# A nanobody against a KRAB domain-containing protein

Our target was a KRAB domain-containing protein from Amniota.

Target sequence: MEVLSFEDVAVYFTEWEGSLLDPSQKALYRDVMLDNYENIASLEFLIPKPDLVAQLEQGKEPWVSVNWPRTNERVS

Starting nanobody, numbered sequentially along its chain: QVQLQESGGGLVQAGGSLRLSCAASGHDSSLNIMGWFRQAPGKEREFVGAINLDNDRTSYADSVKDRFTISRDNAKNTVYLEMNNLKPEDTAVYYCAAADILFYLLSGRRLEWYWGQGTQVTVSS

Modelled complex:
């Protein structure tokens, strides 16, 4: 079975992408990412809470500068 | 499914203006974001600007901020890119792109953009 990790289902938005979302779309994003984390956590014993999830739980907007500190591309 | 058709490209002198149009058609009924990207010869495609069709929020790349404006018609199936004070570095093929945020978020997949064929904009000095 291929390893299922939160990063396999995580979605990241840049600041410009995030700036396009209205409150209901941001709420959908939050709900989906939290649900994805809980599904993964239910399959693996103890995983550390991803920073993305922690920020969303705090009501923060975890936009990334995609290339920040970007010499990395997003892993899909 | 979704088909995007750009028009309005051409040759313009530096300092001039152009207005690009993009018409969306096809089976996907839930596009929420439409926007513009551009690709100059030998370079990667880059973000220019986009509009959220549900609420008219817009976002622009820093390089075009204050010079380019995105708008749409009342039918929500056509978006425009009004380009003012054009510079030679704006020369590129401009692509219309669209996305369905709901599908993207619910499917757990990376955001995928539907793309048009592109329209050439050439700014001469």
């Amino acid at each position: 079975m291929e390893v299922l990790s939160f990063e396999d289902v995580a979605v990241y938005f840049t600041e410009w992408e995030g700036s396009l979302l209205d409150p209901s779309q941001k709420a959908l994003y939050r709900d989906v990412m939290l649900d994805n984390y809980e599904n993964i956590a239910s399959l693996e014993f103890l995983i550390p809470k991803p920073d993305l999830v922690a920020q969303l739980e705090q009501g923060k907007e975890p936009w990334v500068s995609v290339n920040w500190p970007r010499t990395n591309e997003r892993v899909s | 499914q979704v088909q995007l058709q750009e028009s309005g490209g051409g040759l313009v002198q530096a300092g001039g203006s152009l207005r690009l149009s993009c018409a969306a058609s096809g089976h996907d009924s839930s596009l929420n974001i439409m926007g513009w990207f551009r690709q100059a010869p030998g370079k990667e495609r880059e973000f220019v600007g986009a509009i959220n069709l549900d609420n008219d929020r817009t976002s622009y790349a820093d390089s075009v901020k204050d010079r380019f404006t995105i708008s749409r018609d009342n039918a929500k199936n056509t978006v425009y890119l009004e380009m003012n004070n054009l510079k030679p570095e704006d020369t590129a093929v401009y692509y219309c792109a669209a996305a369905d945020i709901l599908f993207y978020l619910l499917s757990g997949r990376r955001l995928e953009w539907y793309w048009g064929q592109g329209t050439q904009v050439t700014v001469s000095s």

All the structures and effects on binding I describe were predicted by computer, and none was measured in a laboratory.

## 1. I33P

In the first round, I33P, in the binder's CDR1, was predicted to disfavor binding. The isoleucine had rested against the target's L20, but with proline there was no reliable model of the complex. Proline restricts the backbone and lacks an amide hydrogen, so it may have disturbed the loop. We kept the starting design as the current lead.

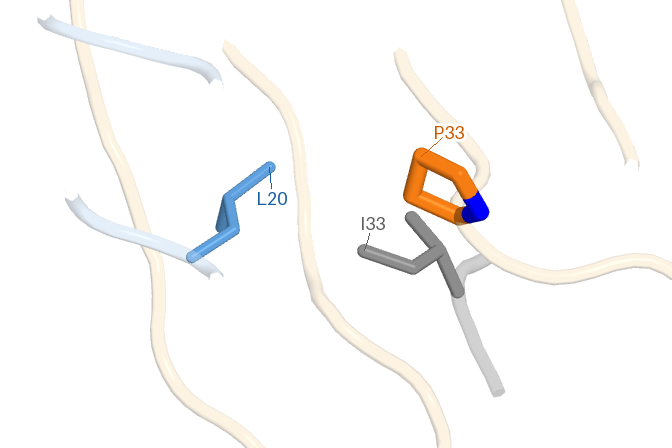
Here is I33P near L20, with the old side chain in gray, the new one in orange and the target's residues in blue. Throughout, dashed lines are the polar contacts of just the one model drawn; the discussion ignores those that don't recur across predictions.

## 2. L106V

Predicted affinity following L106V, in CDR3, turned out essentially unchanged. Leucine had only grazed the target's L28 and V32, while the shorter valine settled against L28. Either small hydrophobic residue seemed to serve at this edge, and leucine stayed.

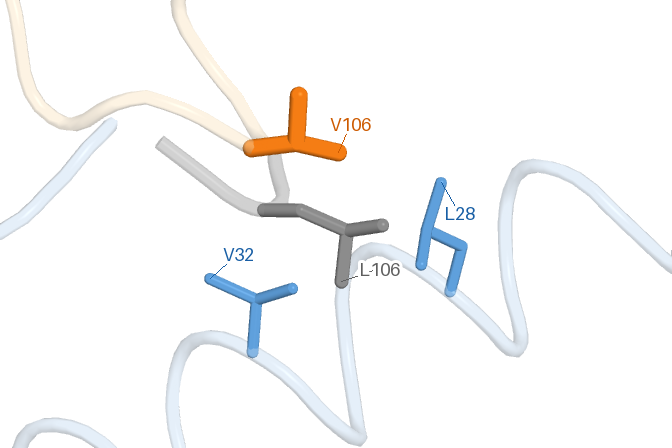
L106V is shown with the target's L28 and V32.

## 3. Y104F

Y104F, also in CDR3, left the binder likely on par with the current lead. Neither ring made steady contact with the target, although the binder's W115 picked up the target's P69. The tyrosine hydroxyl apparently contributed little, and the mutation was not kept.

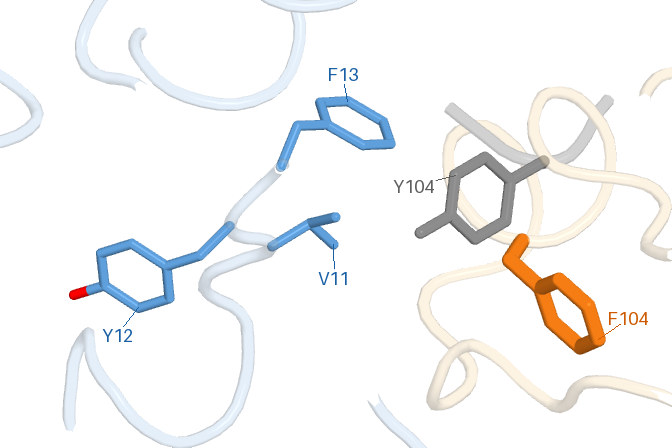
This view shows Y104F near the target's V11, Y12 and F13.

## 4. N52E

The N52E change in CDR2 hurt predicted binding. Asparagine had lain against the target's L20 and hydrogen-bonded to both its backbone and Q25. With glutamate, no dependable binding geometry emerged. Glutamate is longer, cannot donate a side-chain hydrogen bond and would bring negative charge near the target's D22, and any of these could have mattered. N52 stayed.

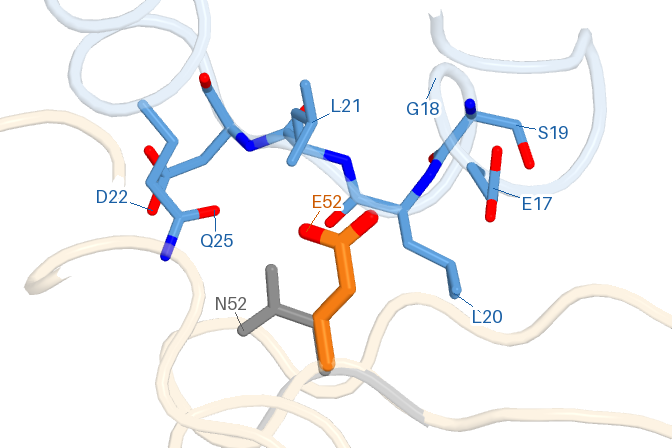
The N52E variant is laid onto the earlier design's pose, near the target's L20, D22 and Q25.

## 5. R57H

Per the model, R57H probably lowered affinity. This CDR2 arginine had leaned on the target's L20, and the histidine variant could not be placed with confidence. Perhaps a rigid ring fitted less well than a flexible chain, but I had no new contacts to check that against. The current lead was unchanged.

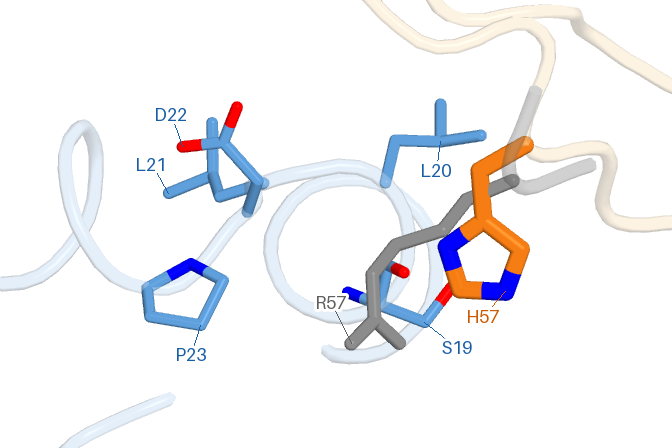
R57H appears beside the target's stretch from S19 to P23.

## 6. A99Y

A99Y, near the start of CDR3, was predicted to favor binding. Alanine had made no lasting contact, whereas tyrosine reached the target's helical residue E17 and formed a hydrogen bond. A long side chain tipped with a hydroxyl suits a carboxylate partner, which plausibly explained the gain. This design became the current lead.

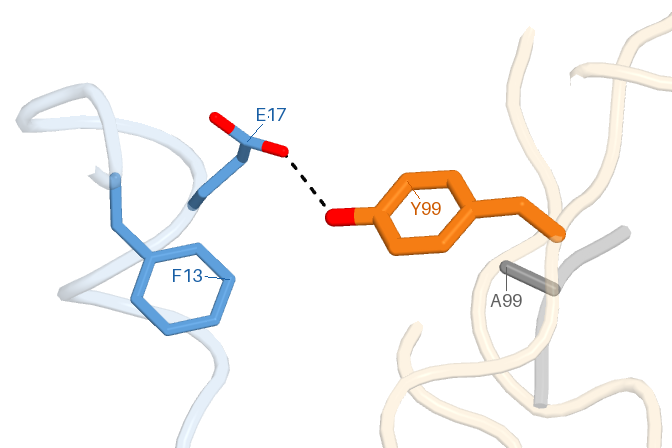
A99Y is shown with the target's F13 and E17.

## 7. N32L

Computed affinity following N32L, in CDR1, came out about the same. Neither residue engaged the target steadily, so the added hydrophobic surface had no evident partner. The binder's D54 came close to the like-charged D22 of the target, without a clear cost. We stayed with N32.

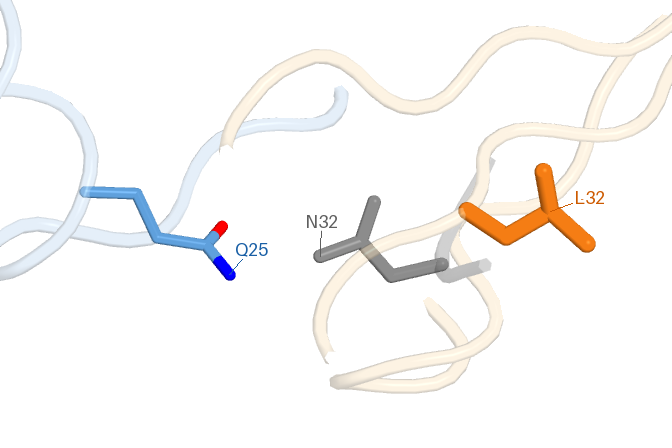
Here N32L is drawn with the target's Q25.

## 8. S59R

With S59R, in CDR2, the binder was likely looser than the current lead. Serine had hydrogen-bonded to the target's S19 and touched L20. Arginine retained L20, added W16 and formed a salt bridge with E15, but gave up the bond to S19. That looked like a fair trade on paper, so I inferred that the small serine's close fit mattered more than the new charge pair. S59 stayed.

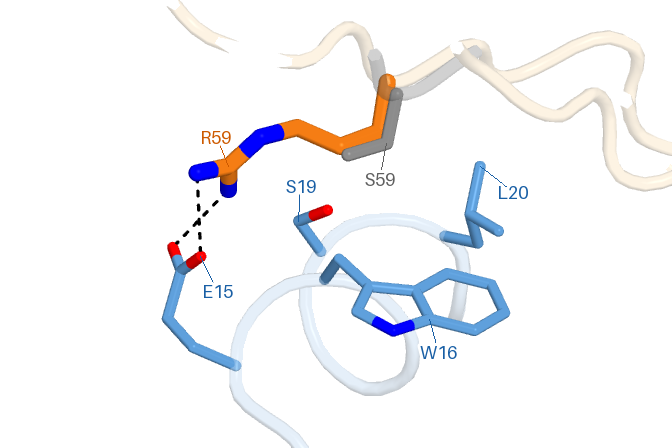
S59R is shown among the target's E15, W16, S19 and L20.

## 9. L111R

The L111R change in CDR3 helped predicted binding. Leucine had lain against the target's T71. Arginine instead donated a hydrogen bond to the backbone of Y12 and formed a salt bridge with E17, while the binder's I33 gained contact with W16. A positive group able to serve both a backbone carbonyl and an acid seemed well matched to this patch. The current lead now carried A99Y and L111R.

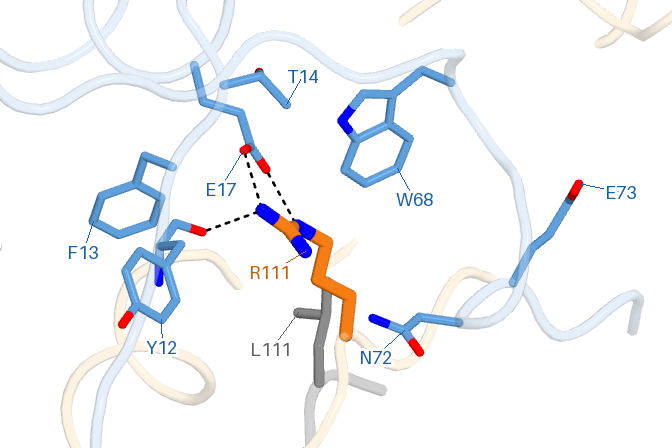
This close-up shows L111R with target residues including Y12, E17 and W68.

## 10. L102S

According to the model, L102S in CDR3 probably weakened affinity. Leucine had only brushed the target's Q25 and L28, and serine made no steady contact. Over in CDR2, the binder's N55 lost both its hydrogen bond and its packing with the target's D22. The leucine may therefore have supported the neighboring loop, and we retained it.

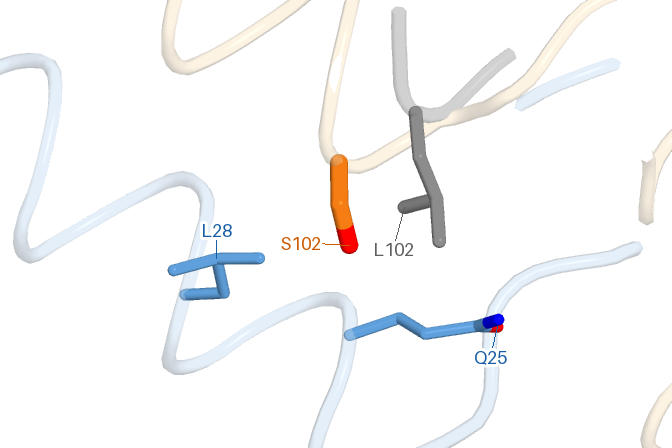
L102S appears with the target's Q25 and L28.

## 11. Y99W

Y99W, in CDR3, was predicted to disfavor binding by a large margin. Tryptophan sat against the target's W16 and E17, but the hydrogen bond to E17 was gone. The binder also shifted elsewhere: I33 moved from the target's W16 to L20, R57 picked up L21, N55 stopped packing against D22, and Y104 lost a bond to the backbone of Y12. Since tyrosine had outperformed both alanine and tryptophan, this site seemed to need a well-placed hydroxyl on a ring of the right size. Y99 stayed.

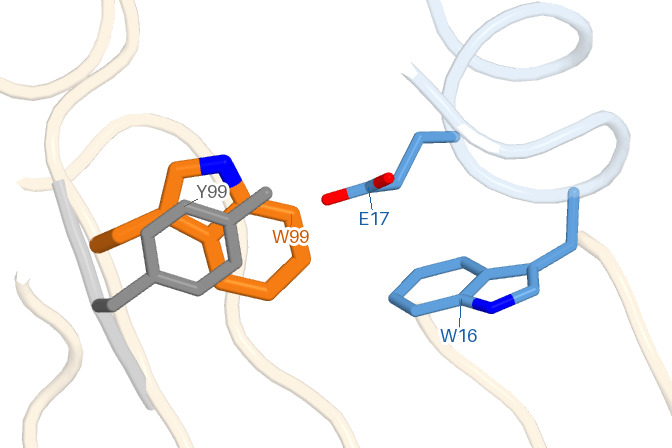
Y99W is shown against the target's W16 and E17.

## 12. L105Y

Predicted affinity following L105Y, in CDR3, turned out lower. Leucine had nestled among the target's F13, L28, Y29 and V32, whereas tyrosine touched only V11. The binder's N52 gained packing with the target's L20, but I33 again swapped W16 for L20, and Y104 again lost its bond to Y12. The larger, polar-tipped ring probably did not fit the hydrophobic patch, and we kept leucine.

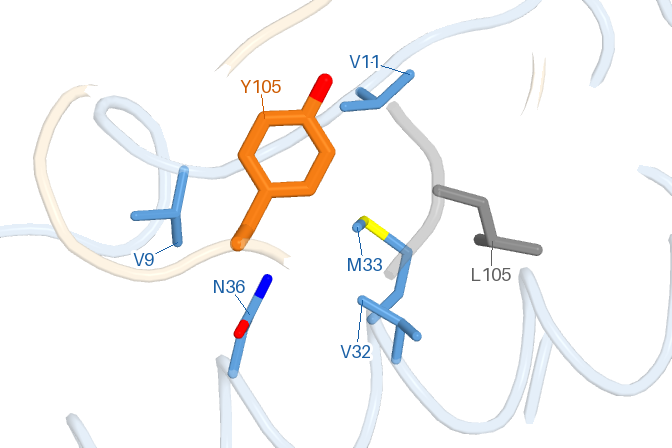
For L105Y, the old binder is laid onto the new pose, with the target's V9, V11, V32, M33 and N36 drawn.

## 13. Y114F

Y114F, at the end of CDR3, gave a binder expected to be about as tight as the current lead. Tyrosine had just skimmed the target's S76, and phenylalanine had no steady partner. So faint a contact was apparently dispensable, and the mutation was not carried forward.

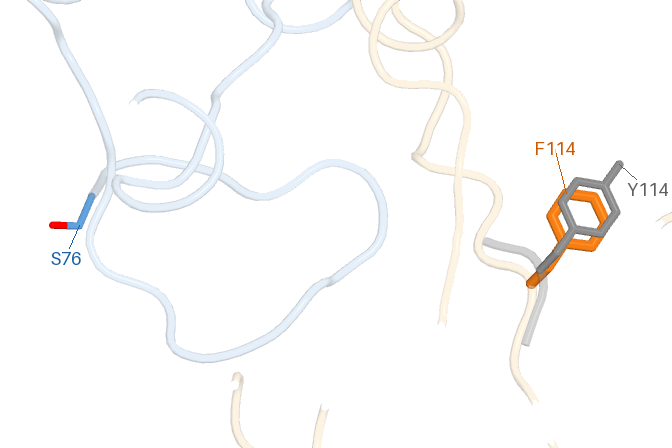
Y114F is drawn with the target's S76.

## 14. R57I

The R57I change in CDR2 was neutral for predicted binding. Arginine and isoleucine both rested on the target's L20 and D22. This suggested that the position worked through aliphatic packing and did not need its charge, even beside an aspartate. The current lead kept R57.

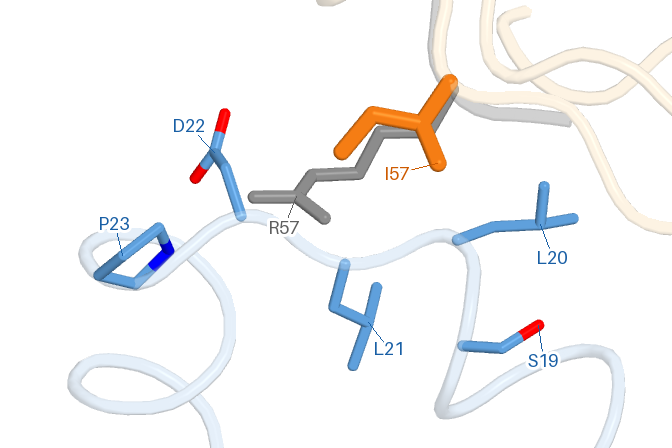
R57I is shown near the target's L20 and D22.

## 15. W113P

Per the model, W113P in CDR3 probably boosted affinity. Tryptophan had contacted the target's W16 and W68, while proline lay against the loop residues W68 and P69. Around it, the binder's Y99 gained packing with W16 and Y104 with Y12. R111 lost its bond to the Y12 backbone and its salt bridge with E17, but its neighbor R110 took over the backbone bond.

Proline stacks well on aromatic rings, and removing the bulky tryptophan may have let CDR3 settle closer, although I could not separate those effects. W113P joined the current lead.

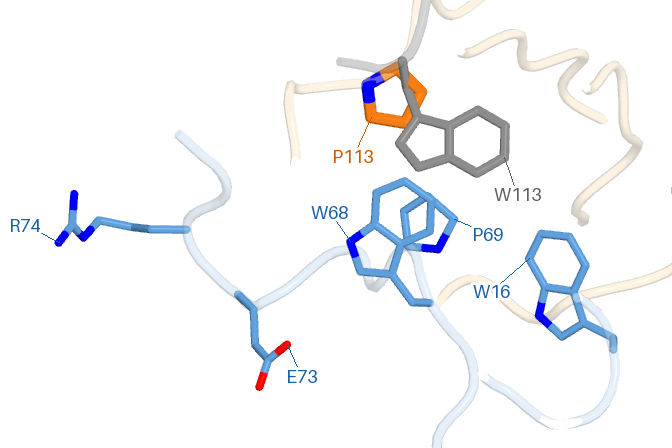
W113P appears with target residues including W16, W68 and P69.

## 16. R57H

R57H, now made on the current lead with its altered CDR3, was predicted to disfavor binding once more. This time histidine held arginine's contacts with the target's L20 and D22, but the binder's D54 lost its hydrogen bond to Q25. Because isoleucine had been tolerated, lost charge was an unlikely cause. The ring may instead have nudged CDR2 out of place. R57 stayed.

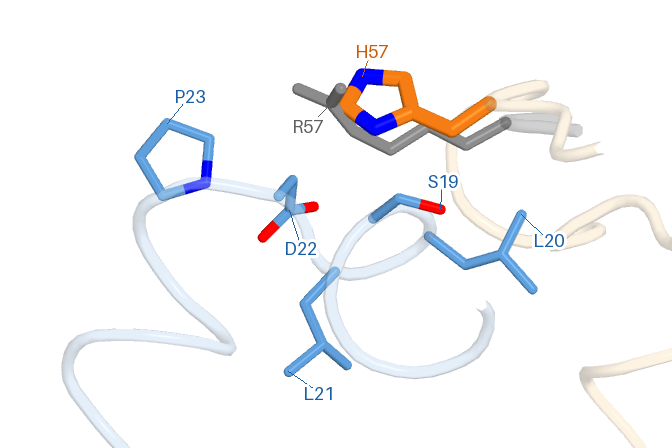
This view shows R57H along the target's S19 to P23.

## What the target wanted

The best design overall came from round 15 and carried A99Y, L111R and W113P. Its predicted binding was far better than that of the starting design, with moderate confidence in the modelled interface.

Final sequence: QVQLQESGGGLVQAGGSLRLSCAASGHDSSLNIMGWFRQAPGKEREFVGAINLDNDRTSYADSVKDRFTISRDNAKNTVYLEMNNLKPEDTAVYYCAAYDILFYLLSGRRREPYWGQGTQVTVSS

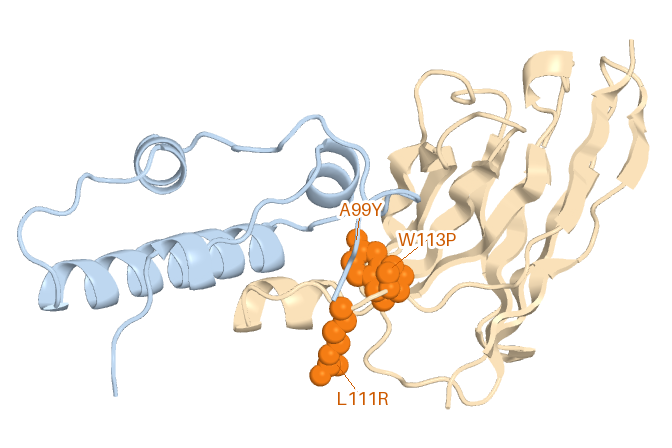
The whole final complex is shown with the target in pale blue, the binder in pale orange and the side chains that differ from the start as orange spheres.

So what did the predictions favor? Around the target's W16, they placed hydrophobic surface from the binder's F37, F47, A50 and Y99. At the neighboring E17, they favored the hydroxyl of Y99 and a nearby arginine. R111 supplied that charge at first, but in the final model R110 made the salt bridge and bonded to the Y12 backbone, as did Y104.

Along the target's S19, L20, D22 and Q25, the models used compact polar side chains at binder positions 52, 54, 55 and 59, with aliphatic packing at 57. The hydrophobic patch of F13, L28, Y29 and V32 suited leucine at binder position 105, and the target's W68 and P69 suited proline at 113.

The predictions argued against extra bulk at binder positions 59 and 105, and especially tryptophan at 99. They also disfavored proline at 33, glutamate at 52, histidine at 57 and serine at 102, where even a lightly touching leucine seemed worth keeping.